# Refining a minibinder against a bacterial Nudix hydrolase domain protein

The target is a bacterial Nudix hydrolase domain-containing protein, and the binder is a 67-residue minibinder.

Target sequence: MFEYSAGGVAMREGSVLLIRTHDAKGRTVWGFPKGKLHAGETAQQAAVREVEEETGWRCRIETELPNSEYWFQRKGQRVKKTVRWFRMTPVELAGETDGEVDEVAWVPIGEALGRLTYDTDRDHLKQASGAGAADAG

Starting binder sequence: SFIVLFDEEDGLTREEMIDEAREILDSEYGEGESEEWKLVKFKPRDNYDGDPDMVNVIELKFIPKNQ

Folding the sequences together gives this model.
Amino acid sequence: MFEYSAGGVAMREGSVLLIRTHDAKGRTVWGFPKGKLHAGETAQQAAVREVEEETGWRCRIETELPNSEYWFQRKGQRVKKTVRWFRMTPVELAGETDGEVDEVAWVPIGEALGRLTYDTDRDHLKQASGAGAADAG
Amino acid sequence: SFIVLFDEEDGLTREEMIDEAREILDSEYGEGESEEWKLVKFKPRDNYDGDPDMVNVIELKFIPKNQ
């Protein structure tokens, strides 16, 4: 069984766009917007859509980042999960947030490393920051 | 690398998880291919990759033996 998702790391001048949600146990989670692909949708289309749906921000893709791939097994059933990640630039605030998102915030990148809940999300931020390093020089 | 996560509530032993992960490796890369990979991480995780379904899982990470 396969699950395909796409997500975005939207960045603007020293800040990154984070969302606050909750996990299945009700614990607070700071992370990046992502979601499953719709039928016929490219990963790029899904990433832009999910970022807008969850944050209200319409964004433009700059580059693709390393994907996340892993298997998950529960009660003998196997799922391969793939998340394609994209570094993005905001274009405009175009709408309201998804009802499942508790908070949306532009956070300075240095602060974001400590605020992100999961090491995997910190890796995504580092990759996105490294992907843009040449532009800063 | 190759990553498999198991639900901690399934109650599998370390050896059962490793055996299952190697079966997945063989299925993904071909029969017998799991022998070309080595386990480098066996770690309980509260969550993984911001996935709301990944609560209280055990992460196994494999890399090719020639790396």
């Amino acid at each position: 069984m396969f699950e395909y998702s796409a997500g975005g790391v939207a960045m603007r001048e020293g800040s990154v766009l984070l969302i606050r949600t909750h996990d299945a146990k009700g614990r607070t989670v700071w992370g990046f917007p992502k979601g499953k692909l719709h039928a016929g949708e490219t990963a790029q289309q899904a990433a832009v859509r999910e970022v807008e749906e969850e944050t209200g921000w319409r964004c433009r893709i700059e580059t693709e980042l390393p994907n996340s791939e892993y298997w998950f097994q529960r009660k003998g059933q196997r799922v391969k999960k793939t998340v394609r990640w994209f570094r993005m630039t905001p274009v405009e605030l175009a709408g309201e947030t998804d009802g499942e998102v508790d908070e949306v915030a532009w956070v300075p990148i240095g602060e974001a490393l400590g605020r992100l809940t999961y090491d995997t999300d910190r890796d995504h931020l580092k990759q996105a920051s490294g992907a843009g390093a040449a532009d800063a020089g | 690398s190759f990553i498999v996560l198991f639900d901690e509530e399934d109650g599998l032993t370390r050896e059962e998880m490793i055996d299952e992960a190697r079966e997945i490796l063989d299925s993904e890369y071909g029969e017998g291919e799991s022998e070309e990979w080595k386990l480098v991480k066996f770690k309980p995780r509260d969550n993984y990759d911001g996935d709301p379904d990944m609560v209280n899982v055990i992460e196994l990470k494999f890399i090719p033996k020639n790396q």

The site centres on a target strand running through Tyr70, Trp71, Phe72 and Gln73, with the basic residues Lys25, Arg74, Arg78, Lys80 and Lys81 around it. The binder's first strand pairs with this strand through backbone hydrogen bonds. Its first helix faces the target's Trp71 and Arg78, and a long binder loop lies across the target's Tyr70 and Phe72.

All the structures and binding outcomes described here come from computation, and none has been measured. Each trial makes one or more substitutions in the best design so far and is compared with that design.

## Trial 1: D49M

With D49M, the binder is predicted to bind more tightly. In the long loop, Asp49 touches the target's Tyr70 and hydrogen bonds to its His124, but sits near another negative charge, the target's Asp121. Met49 gives up the His124 bond, keeps a backbone hydrogen bond to the target's Lys34, and nestles against its Ser68, Tyr70, Trp85 and Thr120.

The gain probably comes from removing charge repulsion and fitting a flexible, nonpolar side chain into a partly aromatic patch. D49M is carried forward.

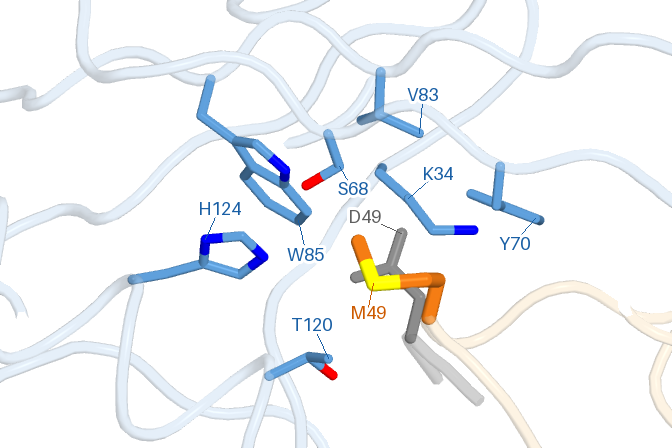
D49M, with the old side chain in gray, the new one in orange, and target residues including Tyr70, Trp85 and Thr120 in blue. Throughout, dashed lines are the polar contacts of just the one model drawn; only those that persist from model to model count as bonds in the text.

## Trial 2: N47V

N47V leaves predicted binding about the same. The binder's loop residue Asn47 touches the target's Asp23 and Val29 and makes a backbone hydrogen bond to its Tyr118. Val47 instead rests against the target's Asp23 and Lys25, and the binder's Asn56 gains a hydrogen bond to that lysine. Gains and losses along the loop seem to balance, and Asn47 stays.

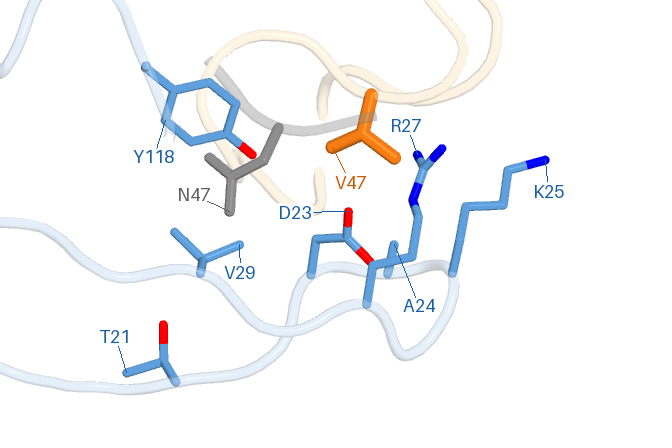
N47V beside the target's Asp23, Lys25, Val29 and Tyr118.

## Trial 3: L5P

The L5P variant is predicted to bind far more weakly. Leu5, in the binder's first strand, leans on the target's Tyr70 and forms backbone hydrogen bonds with its Trp71 and Gln73. The variant cannot be placed reliably on the target, so its contacts are unknown. Proline lacks a backbone amide hydrogen and distorts strands, which likely disrupts the pairing. Leu5 is retained.

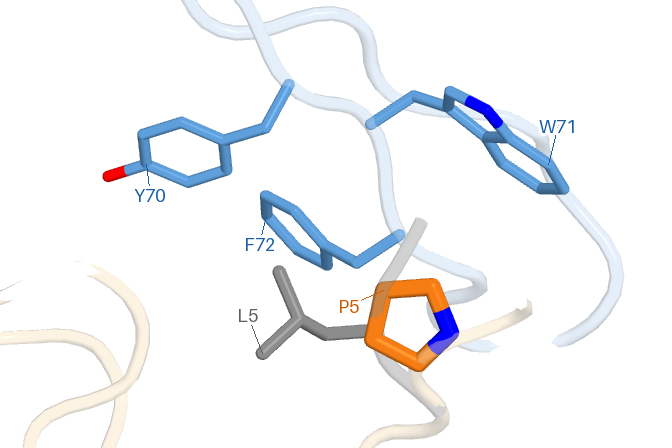
L5P with the target's Tyr70, Trp71 and Phe72.

## Trial 4: L5E, E20Y, D46E and N47E

Together, L5E, E20Y, D46E and N47E give a design predicted to bind far more weakly. No dependable binding arrangement emerges. The set puts a charge where the binder's Leu5 meets the target's Tyr70, replaces the helix glutamate that pairs with the target's Arg78, and alters two loop residues near the target's Asp23. Any of these could contribute, and none is kept.

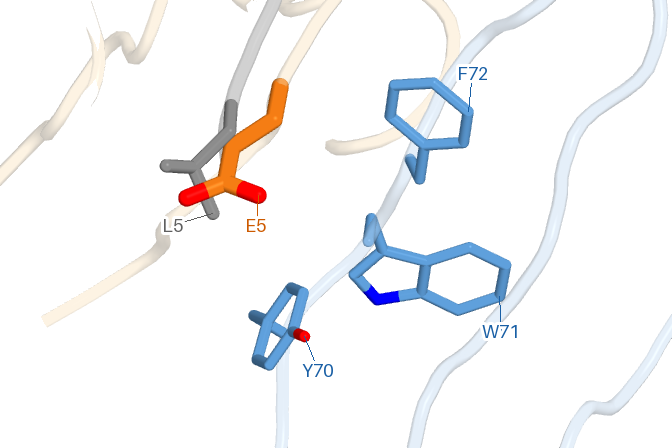
L5E with the target's Tyr70, Trp71 and Phe72.

## Trial 5: Y48R

After Y48R, the binder is predicted to bind far more weakly. Its Tyr48 lies against the target's Tyr70, whereas Arg48 forms a salt bridge with the target's Asp121 and a hydrogen bond to the backbone of its Phe32. The arginine also comes close to the target's positively charged Lys34, and the binder shifts position. The new polar bonds apparently fail to repay the lost aromatic contact and the repulsion, so Tyr48 stays.

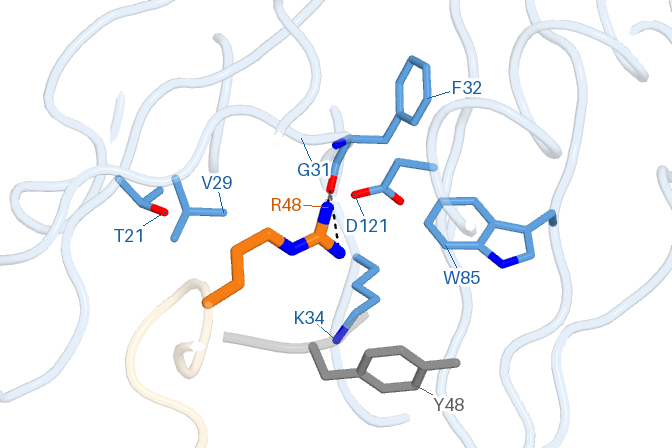
Y48R, with the old binder laid onto the new pose, near the target's Val29, Phe32, Lys34 and Asp121.

## Trial 6: D46E

Predicted binding is essentially unchanged by D46E. In the binder's loop, Asp46 makes salt bridges with the target's Lys25 and Arg27 but lies near its acidic Asp23. The longer Glu46 keeps only the Arg27 bridge. Shedding an attraction and a repulsion together may explain the even result, and Asp46 remains.

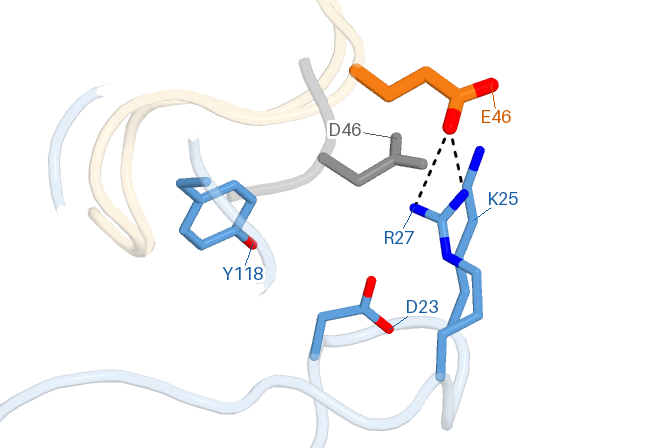
D46E among the target's Asp23, Lys25, Arg27 and Tyr118.

## Trial 7: D53S

The D53S variant is predicted to bind about as tightly as the best design so far. The binder's loop residue Asp53 touches the target's Phe72 and pairs with its Lys81, while sitting near its negatively charged Glu3. Ser53 exchanges these for a backbone hydrogen bond to the target's Arg74. The favorable and unfavorable changes plausibly cancel, and the substitution is not adopted.

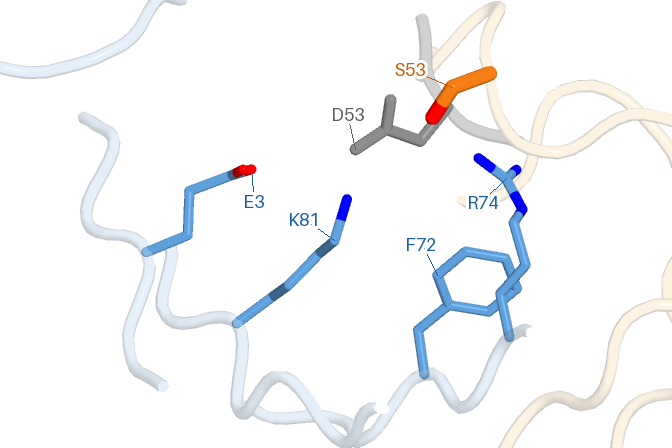
D53S with the target's Glu3, Phe72, Arg74 and Lys81.

## Trial 8: I3F, L5Y, D10I and M49H

A design combining I3F, L5Y, D10I and M49H is predicted to bind more weakly. The strand pairing survives, but the binder's Phe3 lacks the contact that isoleucine makes with the target's Tyr70, and its Ile10 cannot keep the hydrogen bond to the target's Lys75 backbone. The binder's His49 also loses methionine's contacts with the target's Ser68 and Trp85. The cost cannot be assigned to one substitution, and the set is dropped.

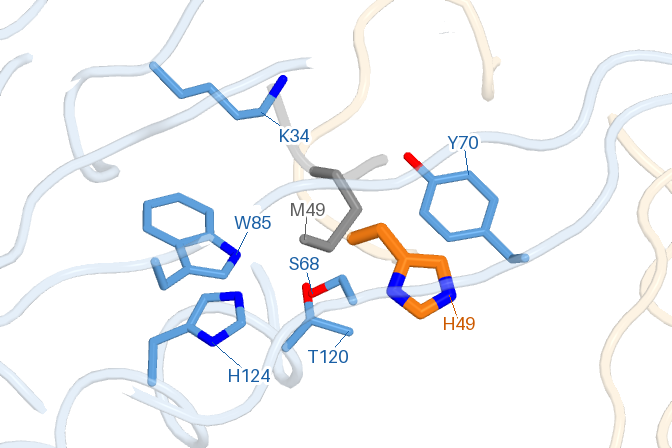
M49H near the target's Ser68, Tyr70, Trp85 and Thr120.

## Trial 9: Y48H

Y48H yields a binder predicted to bind more weakly. His48 still touches the target's Tyr70, but further along the loop, the binder's Asp51 loses its hydrogen bond to that tyrosine and its Asp53 leaves the target's Phe72. Tyrosine's larger ring may support the loop better than either histidine or arginine does. Tyr48 is kept.

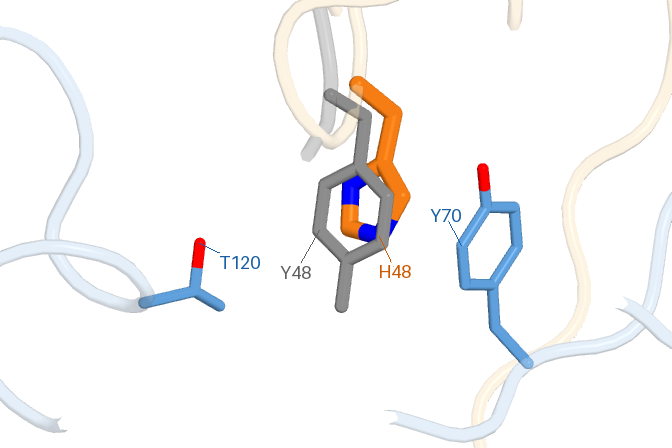
Y48H beside the target's Tyr70 and Thr120.

## Trial 10: I3H, D7Q, R45M and D51S

With I3H, D7Q, R45M and D51S, the design is predicted to bind far more weakly. Binder positions 3 and 45 keep their contacts. However, the binder's Gln7 loses the backbone pairing with the target's Gln73, and its Ser51 loses both the salt bridge to the target's Lys81 and the hydrogen bond to the target's Tyr70. Loosening strand and loop at once may account for the large drop. All four are discarded.

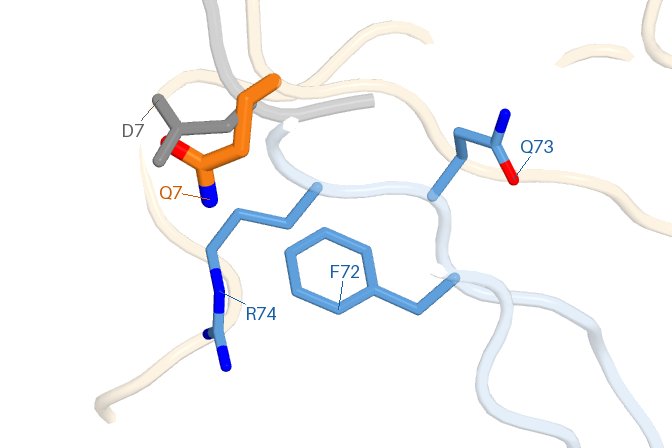
D7Q alongside the target's Phe72, Gln73 and Arg74.

## Trial 11: I3Y, N47S, M49D and G50S

The combination of I3Y, N47S, M49D and G50S is predicted to bind more weakly. On the binder, Tyr3 preserves the strand contacts, Ser47 hydrogen bonds to the target's Tyr118, and Ser50 only grazes the surface. The restored Asp49 brings a negative charge back near the target's Asp121 and loses contact with its Trp85. Trial 1 makes this reversal a likely contributor, though the others may matter too. None is carried forward.

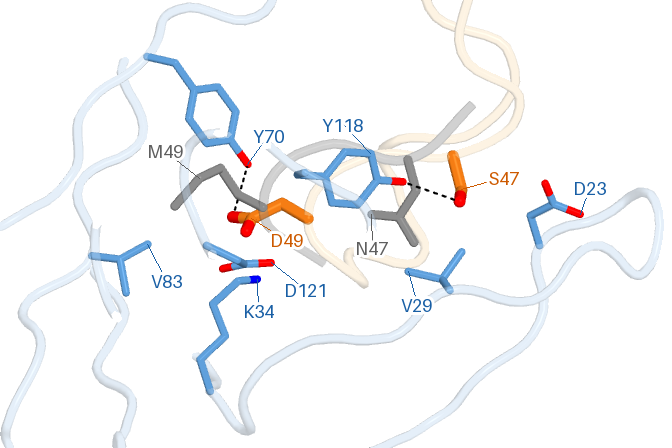
M49D and N47S with the target's Asp23, Lys34, Tyr70, Tyr118 and Asp121.

## Trial 12: I3L, D10E, E28L and K61R

Introducing I3L, D10E, E28L and K61R produces a design predicted to bind far more weakly. The binder's Leu3 and Glu10 keep the old contacts, and its Arg61 gains a salt bridge to the target's Asp123. In the helix, Leu28 loses the salt bridge to the target's Lys80 and scarcely reaches its Trp71. The binder's Asp7 also loses its backbone pairing with the target's Gln73. These losses presumably outweigh the new bridge, and the set is left behind.

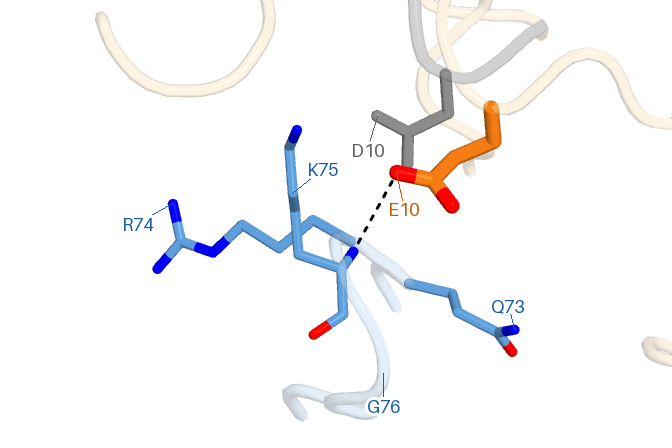
D10E next to the target's Gln73, Arg74, Lys75 and Gly76.

## Trial 13: F6W

The binder carrying F6W is predicted to bind more weakly. Both rings, at this position in the first strand, touch the target's Gln73. Elsewhere, the binder's Glu23 loses its salt bridge to the target's Arg78, and the binder's Asp53 parts from the target's Phe72. The bulkier ring may nudge the binder's helix, although its own contact does not explain the result. Phe6 stays.

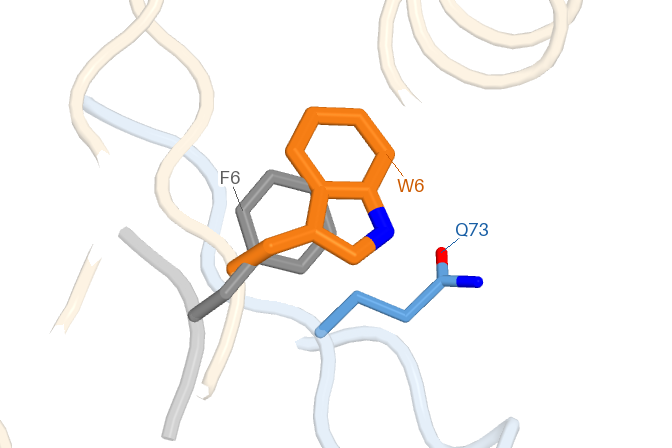
F6W against the target's Gln73.

## Trial 14: F2Y, L5S, E20R and Q67E

When F2Y, L5S, E20R and Q67E are made together, the binder is predicted to bind far more weakly. Its Tyr2 still meets the target's Trp71, and its position 67 has no lasting contact before or after. The binder's Ser5 keeps the backbone pairing but no longer reaches the target's Tyr70.

In the helix, Arg20 loses glutamate's bonds to the target's Gln73 and Arg78, and the binder's Glu23 loses its bridge to that arginine too. Lost nonpolar contact and an added positive charge near a basic patch are both plausible causes. The set is rejected.

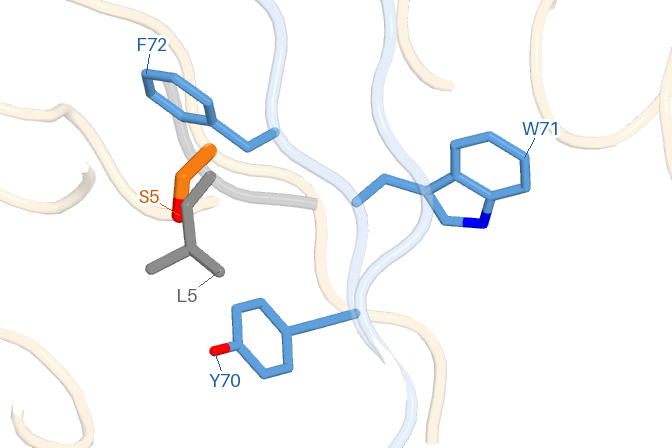
L5S with the target's Tyr70, Trp71 and Phe72.

## Trial 15: E20S

E20S gives a design predicted to bind more tightly. Glu20, on the binder's helix, hydrogen bonds to the target's Gln73 and forms a salt bridge with its Arg78, while Ser20 hydrogen bonds to both. A short, neutral side chain may satisfy the same partners at a lower cost in lost flexibility and displaced water. E20S joins D49M in the best design so far.

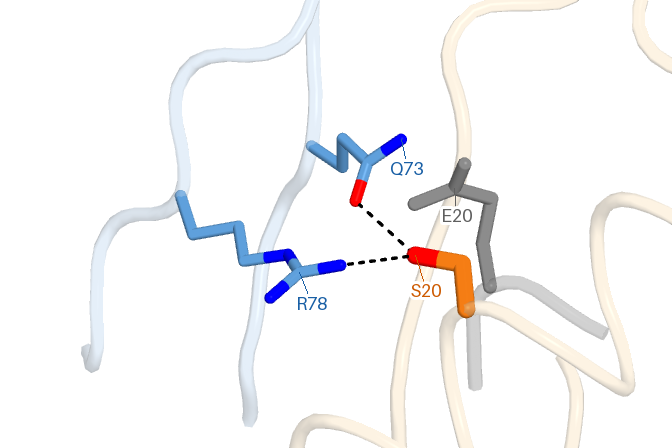
E20S with the target's Gln73 and Arg78.

## Trial 16: S27E, E28F, R45D and N56D

With S27E, E28F, R45D and N56D, the binder is predicted to bind more tightly. On its helix, Glu27 forms a salt bridge with the target's Arg78, where serine has no stable contact. The binder's Phe28 gives up the bridge to the target's Lys80 but stays against the target's Trp71, which the binder's Tyr29 now touches and hydrogen bonds to.

The binder's Asp56 turns a hydrogen bond with the target's Lys25 into a salt bridge, as its Asp46 loses one, and its Asp45 makes no lasting contact. Better charge matching and aromatic contact could both help, but no substitution is tested alone. All four are carried forward.

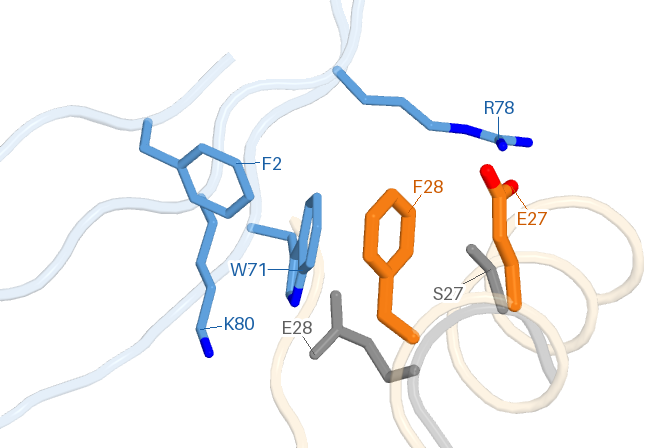
E28F and S27E near the target's Phe2, Trp71, Arg78 and Lys80.

## The resulting design

The best design overall carries E20S, S27E, E28F, R45D, D49M and N56D. It is predicted to bind far more tightly than the starting binder, and its interface is modelled with confidence.

Final binder sequence: SFIVLFDEEDGLTREEMIDSAREILDEFYGEGESEEWKLVKFKPDDNYMGDPDMVDVIELKFIPKNQ

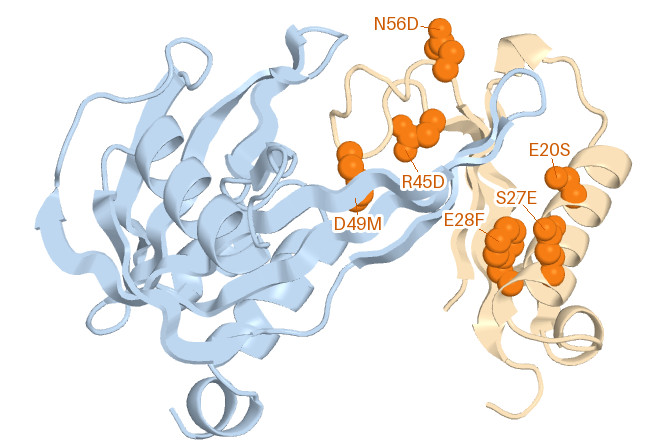
The whole final complex, with the target in pale blue, the binder in pale orange, and side chains that differ from the start as orange spheres.

## What this target wants from a binder

The predictions favor an intact strand pairing between binder positions 3, 5 and 7 and the target's Trp71 and Gln73, with the binder's Ile3 and Leu5 against the target's Tyr70. In the binder's loop, they favor tyrosine at 48 and a flexible, nonpolar methionine at 49, both also touching that ring.

On the binder's helix, a small hydrogen-bonding serine suits position 20. The best design also sets its Phe28 and Tyr29 against the target's Trp71 and meets basic residues with acids: binder positions 23 and 27 face the target's Arg78, 46 its Arg27, 51 and 53 its Lys81, and 56 its Lys25. The substitutions at 27, 28, 45 and 56 are supported only as a group, while 46, 47 and 53 each tolerate the one substitution tried alone.

The predictions argue against giving the binder proline at 5, tryptophan at 6, arginine or histidine at 48, or aspartate at 49. They also suggest judging a salt bridge by what it displaces, since a design can gain one and fare worse, or lose one and fare better.